Side-chain changes in a nanobody against a Nocardiaceae VRR-NUC domain protein

The binder covers a mixed surface on its target, a VRR-NUC domain-containing protein from Nocardiaceae. One side offers aromatic rings from a loop and a strand, the other a loop rich in charged residues, and between them lies a helix with both nonpolar and polar side chains exposed. The binder is a nanobody (VHH) of 115 residues. Its structures and binding outcomes are all computed, with no measurements behind them.

Target sequence: MTKANVENGVYRLIALHLRRKYPDVMFHFDLSGVHNPSRYSRGLYAELNGTRGWPDLHIAARSHPLFGSFIGLYIEIKADGTTIRKRDGSLVADPHIREQAEVIKRLNATGHYAAFGVGYQSCKQLIDAYLTGSAKEIVEF

Starting nanobody: QVQLQESGGGLVQAGGSLRLSCAVSGIIFLIYEMYWYRQAPGKQRELVAIIMPVGLTEYADSAKGRFTISRDNTKNTVYLQMDNLKPEDTAVYYCNANQYGDRYWGQGTQVTVSS

The predicted pose of the binder on its target:
């Protein structure tokens, strides 16, 4: 199973969760950059969407006041098992991840909450905290 | 102006406990991952623990089962509870805020564990 196929499964689970728990919350998955089969369509996409590394998911809602003061949520979704950080905490060398991280930091600087989400449970936890103000610590032994 | 202020270090006997705190100001705390590092004299700085904005944690092997990282997002503070301390835990402990490579460091707090 490819990483793209695993990520699509995560997208479907997130969309289901959003529709079931947050039926009035607007969201959008931007997958057009990876599904342009023609040279013309890829050219137009690049012309119109000049920022490379734009996150997969946008939740067009303000954060719950107990979470913070953010005007939108962006998540760059990764398959379970994807490594974003080395053991020393530094960002992995993968140029796609670094490009995505730069977009995330720019979105955070403009009043949005933006982050990587690795796997469904991590994304769900972030979405729930953002929309309901409930933050959960994961206690490990 | 970004400030990370560690506190809670000191001298403790082996088997004892300490709780370190790091108060953070000048950044949007919720978008930063928080880290504890330590550095013993003559050694490289090493990762101890990580806590994500929404509470997911990771630990170095040397810290697992003895140390607990936590954060209070309402107080912009991260903690390191250190139990069953050993002489090899003696080091300067540093708090670090990290947004995907954009890092801020505290000044460090000394932890000394006597045998």
């Amino acid at each position: 199973m490819t990483k793209a196929n695993v990520e699509n499964g995560v997208y479907r689970l997130i969309a289901l969760h959003l529709r079931r728990k947050y039926p009035d919350v607007m969201f959008h998955f931007d997958l057009s950059g990876v599904h342009n089969p023609s040279r013309y369509s890829r050219g137009l996409y690049a012309e119109l969407n000049g920022t490379r590394g734009w996150p997969d998911l946008h939740i067009a809602a303000r954060s719950h006041p107990l979470f913070g003061s953010f005007i939108g949520l962006y998540i760059e979704i990764k398959a379970d098992g994807t490594t974003i950080r080395k053991r020393d905490g530094s960002l992995v060398a993968d140029p796609h991840i670094r490009e995505q991280a730069e977009v995330i930091k720019r979105l955070n600087a403009t009043g949005h909450y933006a982050a990587f989400g690795v796997g469904y449970q991590s994304c769900k936890q972030l979405i729930d905290a953002y929309l309901t103000g409930s933050a959960k610590e994961i206690v490990e032994f | 102006q970004v400030q990370l202020q560690e506190s809670g270090g000191g001298l403790v006997q082996a088997g004892g406990s300490l709780r370190l705190s790091c108060a953070v100001s000048g950044i949007i705390f919720l978008i930063y991952e928080m880290y504890w590092y330590r550095q013993a004299p003559g050694k490289q700085r090493e990762l101890v623990a990580i806590i994500m904005p929404v509470g997911l944690t990771e630990y170095a092997d040397s810290a697992k089962g003895r140390f607990t990282i936590s954060r209070d997002n309402t107080k912009n503070t991260v903690y390191l509870q250190m139990d069953n301390l050993k002489p090899e835990d003696t080091a300067v402990y540093y708090c670090n805020a990290n947004q995907y490579g954009d890092r801020y460091w505290g000044q460090g707090t000394q932890v000394t564990v006597s045998s």

Residues are numbered sequentially along each chain, not by an antibody scheme. At the start, the nanobody's CDR1 lies against the target's Phe67, Phe70 and Tyr113 and pairs with its Arg85. CDR2 reaches the target's Gln125, while CDR3 meets the helix carrying Ala101, Ile104, Lys105 and Asn108. Each step alters the reference, meaning the best design so far, and is compared with it.

1. Leu30Gln + Val54Gln is predicted to weaken binding. In CDR1, Leu30 rests against the target's Phe67 and Phe70 and hydrogen bonds through its backbone to Tyr113, whereas glutamine keeps only Phe70. In CDR2, Val54 has side-chain contact and a backbone hydrogen bond with the target's Gln125, but its replacement merely grazes Leu126. The nanobody's Gln99 also loses its hydrogen bond to the target's Asn108. Both changes trade hydrocarbon for a polar amide, and either could be responsible. The starting design remains the reference.

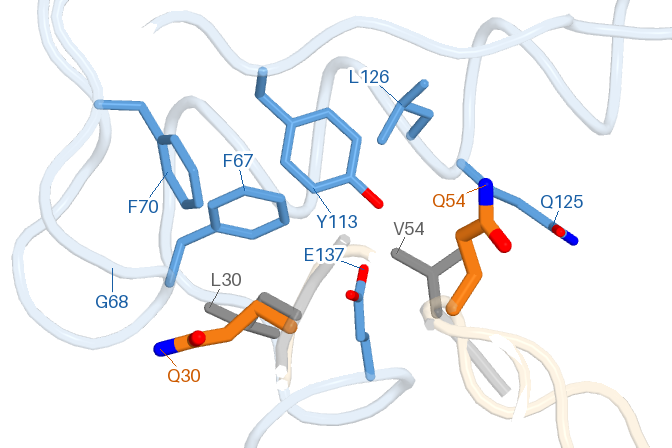
Leu30Gln + Val54Gln near the target's Phe67, Phe70, Tyr113, Gln125 and Leu126, with old side chains gray, new ones orange and target residues blue. These views use one predicted model apiece and draw its polar contacts as dashes; the text follows the consensus of the predictions, so the two can differ.

2. Leu56Ile leaves predicted binding about the same. Leu56, in CDR2, has no persistent contact with the target, and isoleucine leans on the target's Gln125. Nonpolar contact with this polar side chain apparently adds little, and the change is not kept.

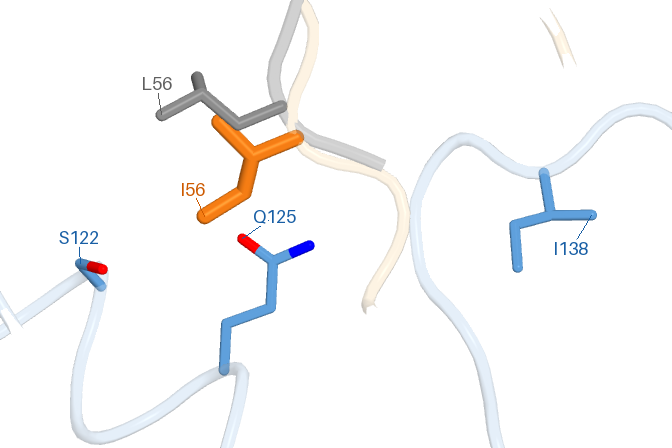
Leu56Ile beside the target's Ser122, Gln125 and Ile138.

3. With Leu30Gly, predicted binding is weaker. Glycine has no side chain to cover the target's Phe67 and Phe70, and it only brushes Tyr113. The nanobody's Gln99 also loses its contacts with the target's Lys105 and Asn108. Leaving the aromatic patch uncovered is a likely cost, perhaps along with a more flexible CDR1, so Leu30 stays.

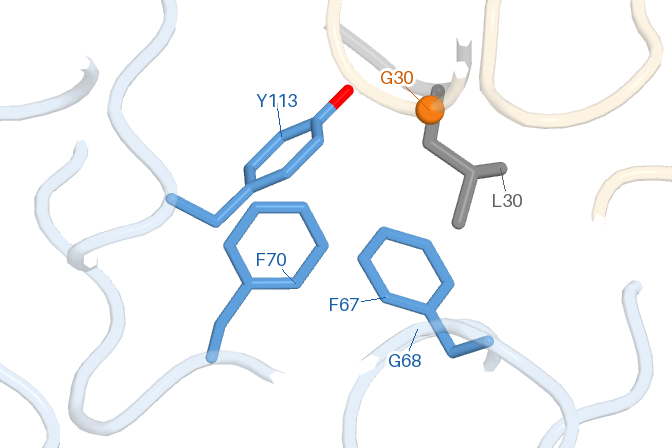
Leu30Gly with the target's Phe67, Gly68, Phe70 and Tyr113.

4. Ile31Trp makes no clear difference to predicted binding. Ile31, in CDR1, sits among the target's Phe70, Asn108 and Tyr113. The much larger tryptophan leaves both rings and lies against Asn108 and Ala109, while the nanobody's Gln99 loses its bond to Asn108. One set of contacts seems to substitute for the other, and the reference is unchanged.

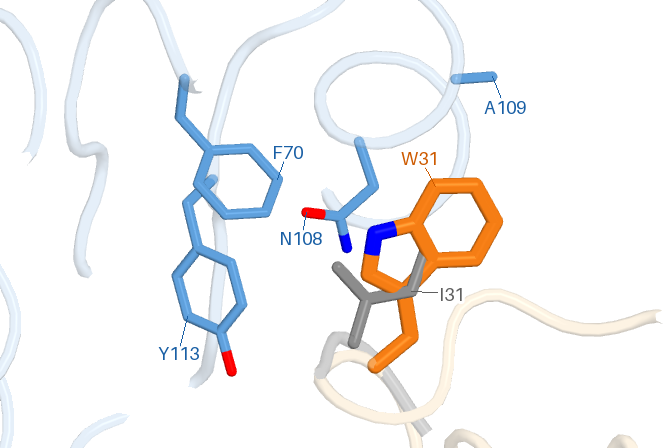
Ile31Trp among the target's Phe70, Asn108, Ala109 and Tyr113.

5. Leu30Arg is computed to be favorable. Like leucine, arginine covers the target's Phe67 and Phe70. It also lies against Tyr113, and a hydrogen bond to the backbone of Phe67 replaces the earlier one to Tyr113. A long chain ending in a flat, hydrogen-donating guanidinium group plausibly suits aromatic rings with exposed backbone nearby. The bond from the nanobody's Gln99 to the target's Asn108 disappears here too, so its loss alone does not dictate an outcome. This design becomes the reference.

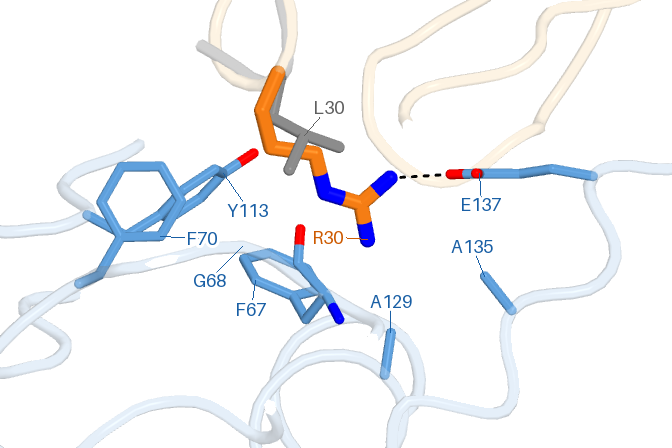
Leu30Arg with the target's Phe67, Phe70, Tyr113 and neighboring residues.

6. Gly101Tyr is predicted to weaken binding greatly. The nanobody's Gly101, in CDR3, makes only glancing contact with the target's Gly89. Tyrosine reaches the target's Leu91, Arg98, Ala101 and Glu102 and hydrogen bonds to the backbone of Arg98, though the nanobody's Arg30 comes away from Tyr113. The added contacts do not explain the result. The loop may need a backbone shape that is easy only for glycine, which is retained.

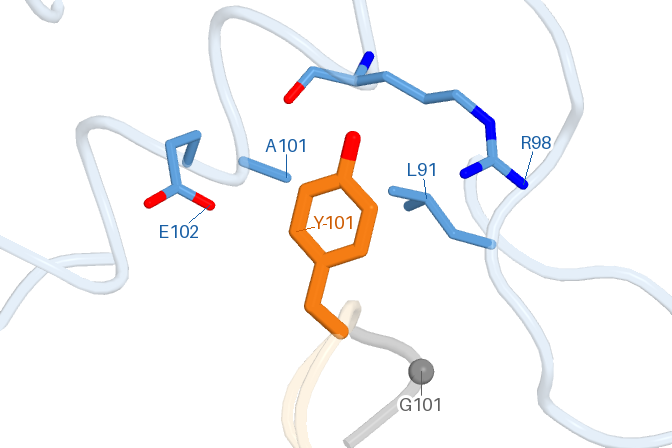
Gly101Tyr near the target's Leu91, Arg98, Ala101 and Glu102.

7. Predicted binding is much weaker with Val54Glu. In the reference, valine touches the target's Gln125 and Leu126, with a backbone hydrogen bond to Gln125. Glutamate gives all this up and only skims Ser122 and Glu137. A carboxylate is costly to bury against leucine, and the target's Glu137 may repel it. Val54 stays.

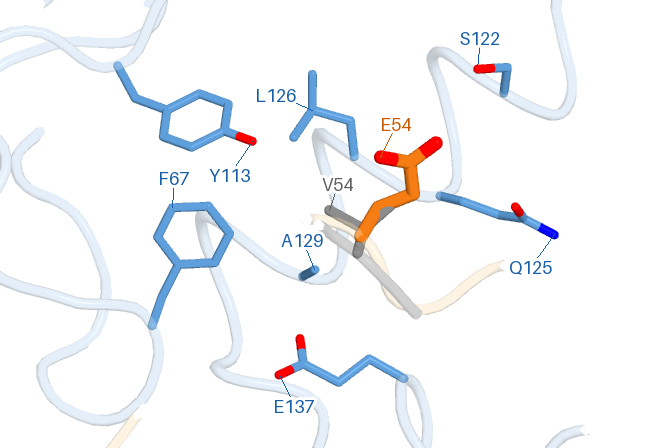
Val54Glu with target residues including Ser122, Gln125, Leu126 and Glu137.

8. Asp102Arg is computed to be unfavorable. Asp102, in CDR3, forms a salt bridge with the target's Lys105. Arginine still touches that lysine but puts a positive charge beside another, and the nanobody's Arg30 loses contact with the target's Tyr113. The broken ion pair is the simplest explanation, and the change is dropped.

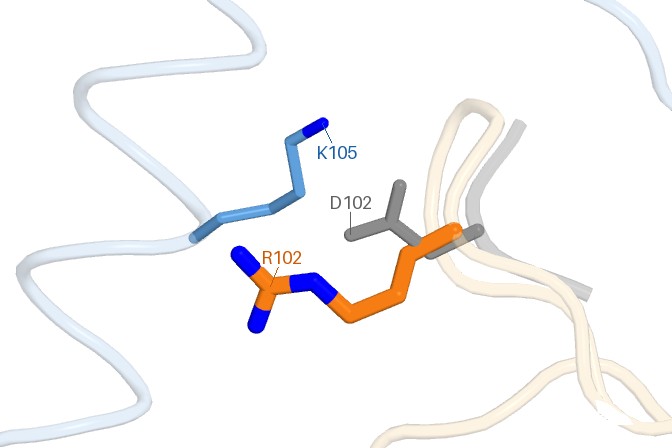
Asp102Arg next to the target's Lys105.

9. Arg30Lys is predicted to weaken binding by a wide margin. Lysine keeps the charge and the contacts with the target's Phe67 and Phe70. However, it loses the bond to the Phe67 backbone and the side-chain contact with Tyr113, returning to leucine's backbone bond with that tyrosine. New contacts elsewhere, from the nanobody's Leu56 to the target's Ile138 and from its Arg103 to Gly89, do not compensate. Arginine stays, and its advantage seems to lie in the guanidinium group rather than in charge alone.

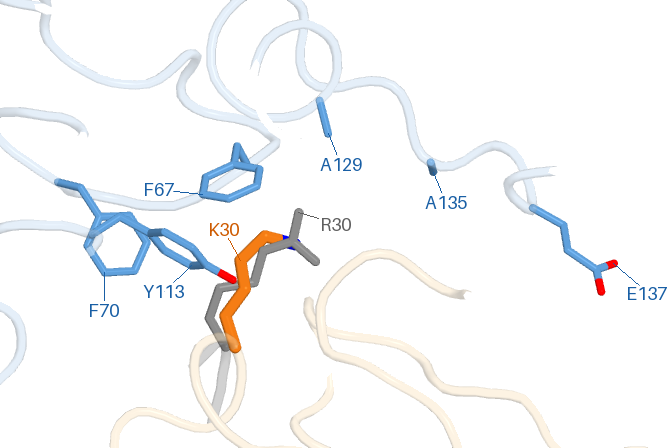
Arg30Lys with the target's Phe67, Phe70, Tyr113 and surrounding residues.

10. Ile28Lys + Tyr100Ile is computed to be highly unfavorable. In the reference, Ile28 of CDR1 touches the target's Phe70. Tyr100 of CDR3 fills a nonpolar pocket formed by the target's Ile84, Leu91, Ala101, Ile104 and Phe116, with hydrogen bonds to Lys105 and the Phe116 backbone. The variant cannot be placed reliably on the target, so its contacts are unknown. Two separate nonpolar sites are disturbed at once, and this step cannot apportion the blame. Neither change is kept.

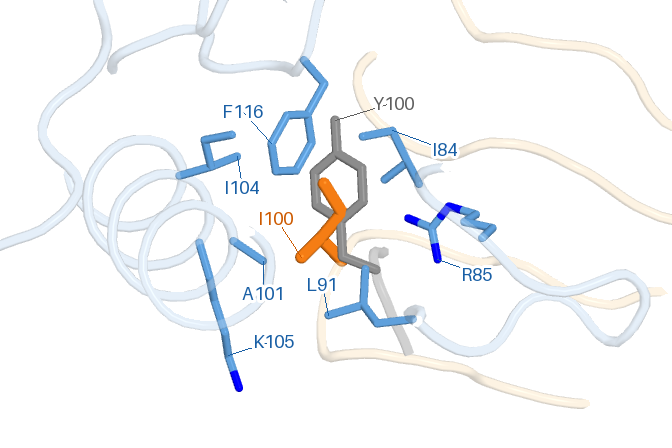
The Tyr100Ile change with target residues including Ile84, Leu91, Ala101, Ile104 and Phe116.

11. Leu56Asn is predicted to strengthen binding. Leucine in the reference hardly reaches the target's Gln125, whereas asparagine hydrogen bonds to it. Amides can both donate and accept such bonds, so this edge of the interface appears to prefer a polar partner to the nonpolar contact isoleucine offered. The new reference carries Arg30 and Asn56.

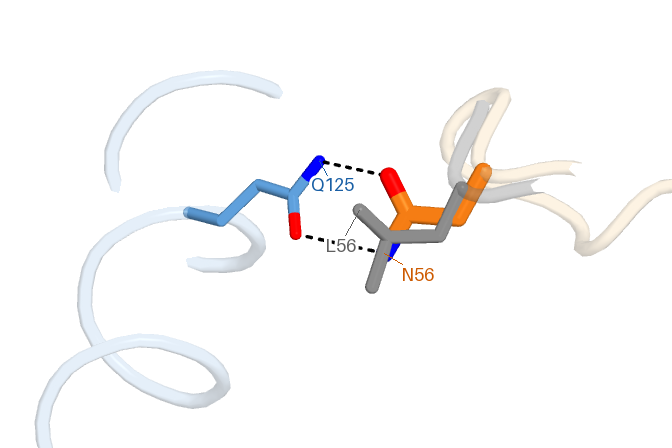
Leu56Asn beside the target's Gln125.

12. Predicted binding is essentially unchanged by Tyr100Leu. Leucine loses tyrosine's contact with the target's Ile84 and its hydrogen bond to the Phe116 backbone. It still meets Leu91, Ala101, Ile104 and Phe116, and it adds contact and a backbone hydrogen bond with Lys105. Nonpolar filling therefore seems to matter more than the ring or its hydroxyl. With no gain, Tyr100 stays.

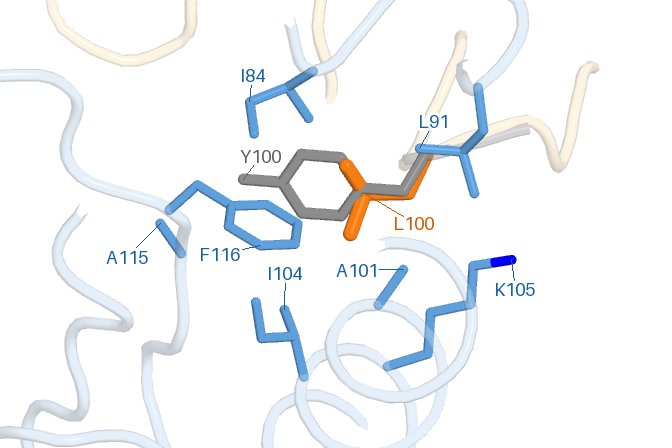
Tyr100Leu among the target's Ile84, Leu91, Ala101, Ile104, Lys105, Ala115 and Phe116.

13. Asp102Ile is predicted to weaken binding. Isoleucine touches the target's Lys105 but cannot form a salt bridge, and the nanobody's Tyr100 slips away from Ile84. Since a neutral and a positive replacement both fall short, aspartate's negative charge is probably what counts. It is retained.

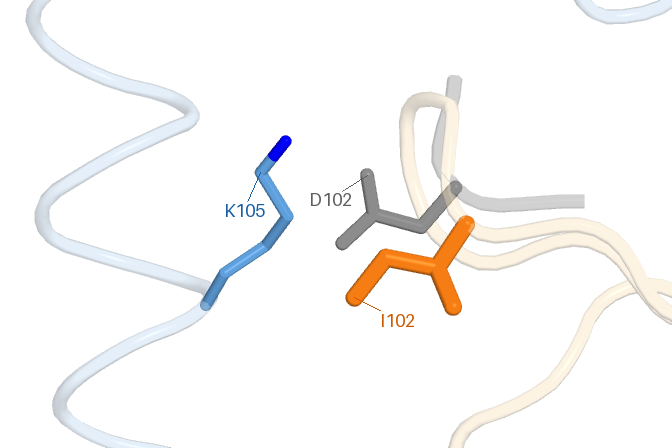
Asp102Ile next to the target's Lys105.

14. Ile31Phe + Tyr100Ile gives weaker predicted binding. Phenylalanine keeps Ile31's partners on the target: Phe70, Asn108 and Tyr113. Isoleucine at 100 behaves much like leucine, losing Ile84 and the Phe116 hydrogen bond while engaging Lys105. Elsewhere, the nanobody's Arg30 gains hydrogen bonds to the target's Leu66 and Tyr113, and its Val54 loses contact with Gln125. These shifts do not clearly explain the decline or assign it to either change, and both are discarded. Still, isoleucine can occupy the pocket, which casts some suspicion on Ile28Lys in step 10.

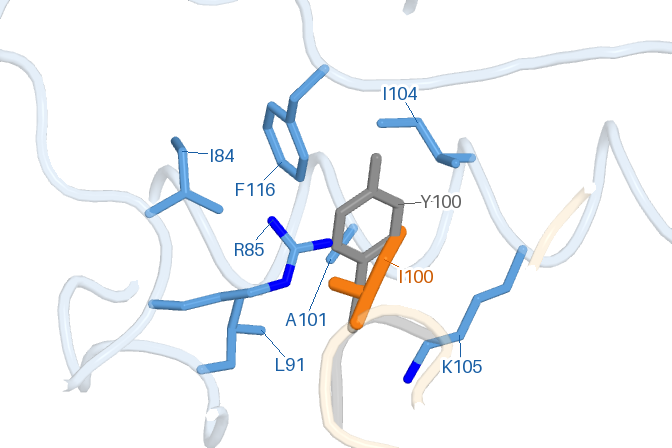
The Tyr100Ile change with target residues including Ile84, Leu91, Ile104, Lys105 and Phe116.

15. With Tyr100Asp, predicted binding is far weaker. No dependable bound arrangement emerges, so there are no new contacts to compare. Tyrosine sits among the target's Ile84, Leu91, Ala101, Ile104 and Phe116, and a short, charged side chain would presumably leave that pocket underfilled and be costly to strip of water. The reference stands.

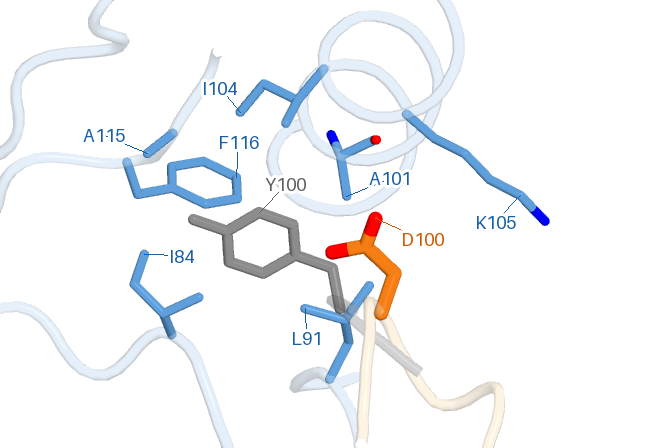
Tyr100Asp with target residues including Ile84, Leu91, Ala101, Ile104 and Phe116.

16. Val54Leu + Arg103Gln is computed to be favorable. Leucine keeps valine's contacts with the target's Gln125 and Leu126 and extends to Phe67. In CDR3, Arg103 hydrogen bonds to the backbone of the target's Asp88 and rests on Gly89, while glutamine only lightly touches Asp88, Gly89 and Ser90. The wider nonpolar contact could explain the gain, but so could removing a positive charge near an arginine-bearing target loop. Neither change is tested alone, and both are carried forward.

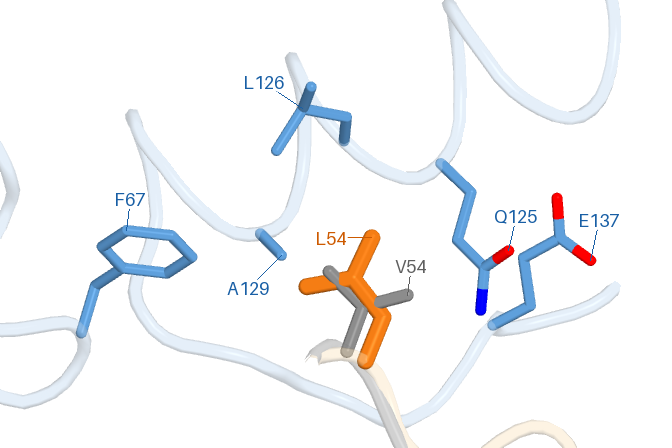
The Val54Leu change with the target's Phe67, Gln125, Leu126, Ala129 and Glu137.

The best design overall is Leu30Arg + Val54Leu + Leu56Asn + Arg103Gln. Its interface is modelled with confidence, and its predicted binding is far stronger than that of the starting nanobody.

Final nanobody: QVQLQESGGGLVQAGGSLRLSCAVSGIIFRIYEMYWYRQAPGKQRELVAIIMPLGNTEYADSAKGRFTISRDNTKNTVYLQMDNLKPEDTAVYYCNANQYGDQYWGQGTQVTVSS

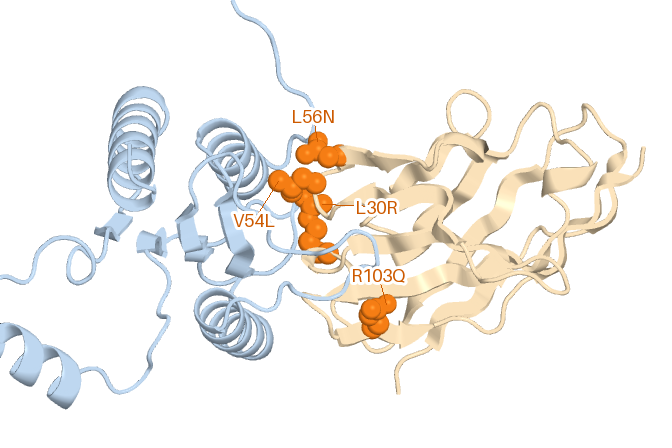
The whole final complex, with the target pale blue, the nanobody pale orange and side chains that differ from the start as orange spheres.

On the target's aromatic patch of Phe67, Phe70 and Tyr113, the predictions favor arginine at nanobody position 30, flanked by the nonpolar Ile28 and Ile31. In the pocket around the target's Leu91, Ile104 and Phe116, they favor a sizeable nonpolar residue at 100, with tyrosine and leucine doing about equally well. They also favor aspartate at 102 opposite the target's Lys105, a nonpolar side chain at 54 beside its Leu126, and asparagine at 56 to bond with its Gln125.

The final model is further supported by positions never varied. The nanobody's Glu33 and Glu58 form salt bridges with the target's Arg85, its Tyr37 and Asn98 bond to the backbone of the target's Asp88 and Gly89 respectively, and its Gln99 bonds to Asn108. The predictions argue against giving the nanobody glycine or lysine at 30, an acidic residue at 54 or 100, tyrosine in place of Gly101, or a positive or nonpolar replacement for Asp102.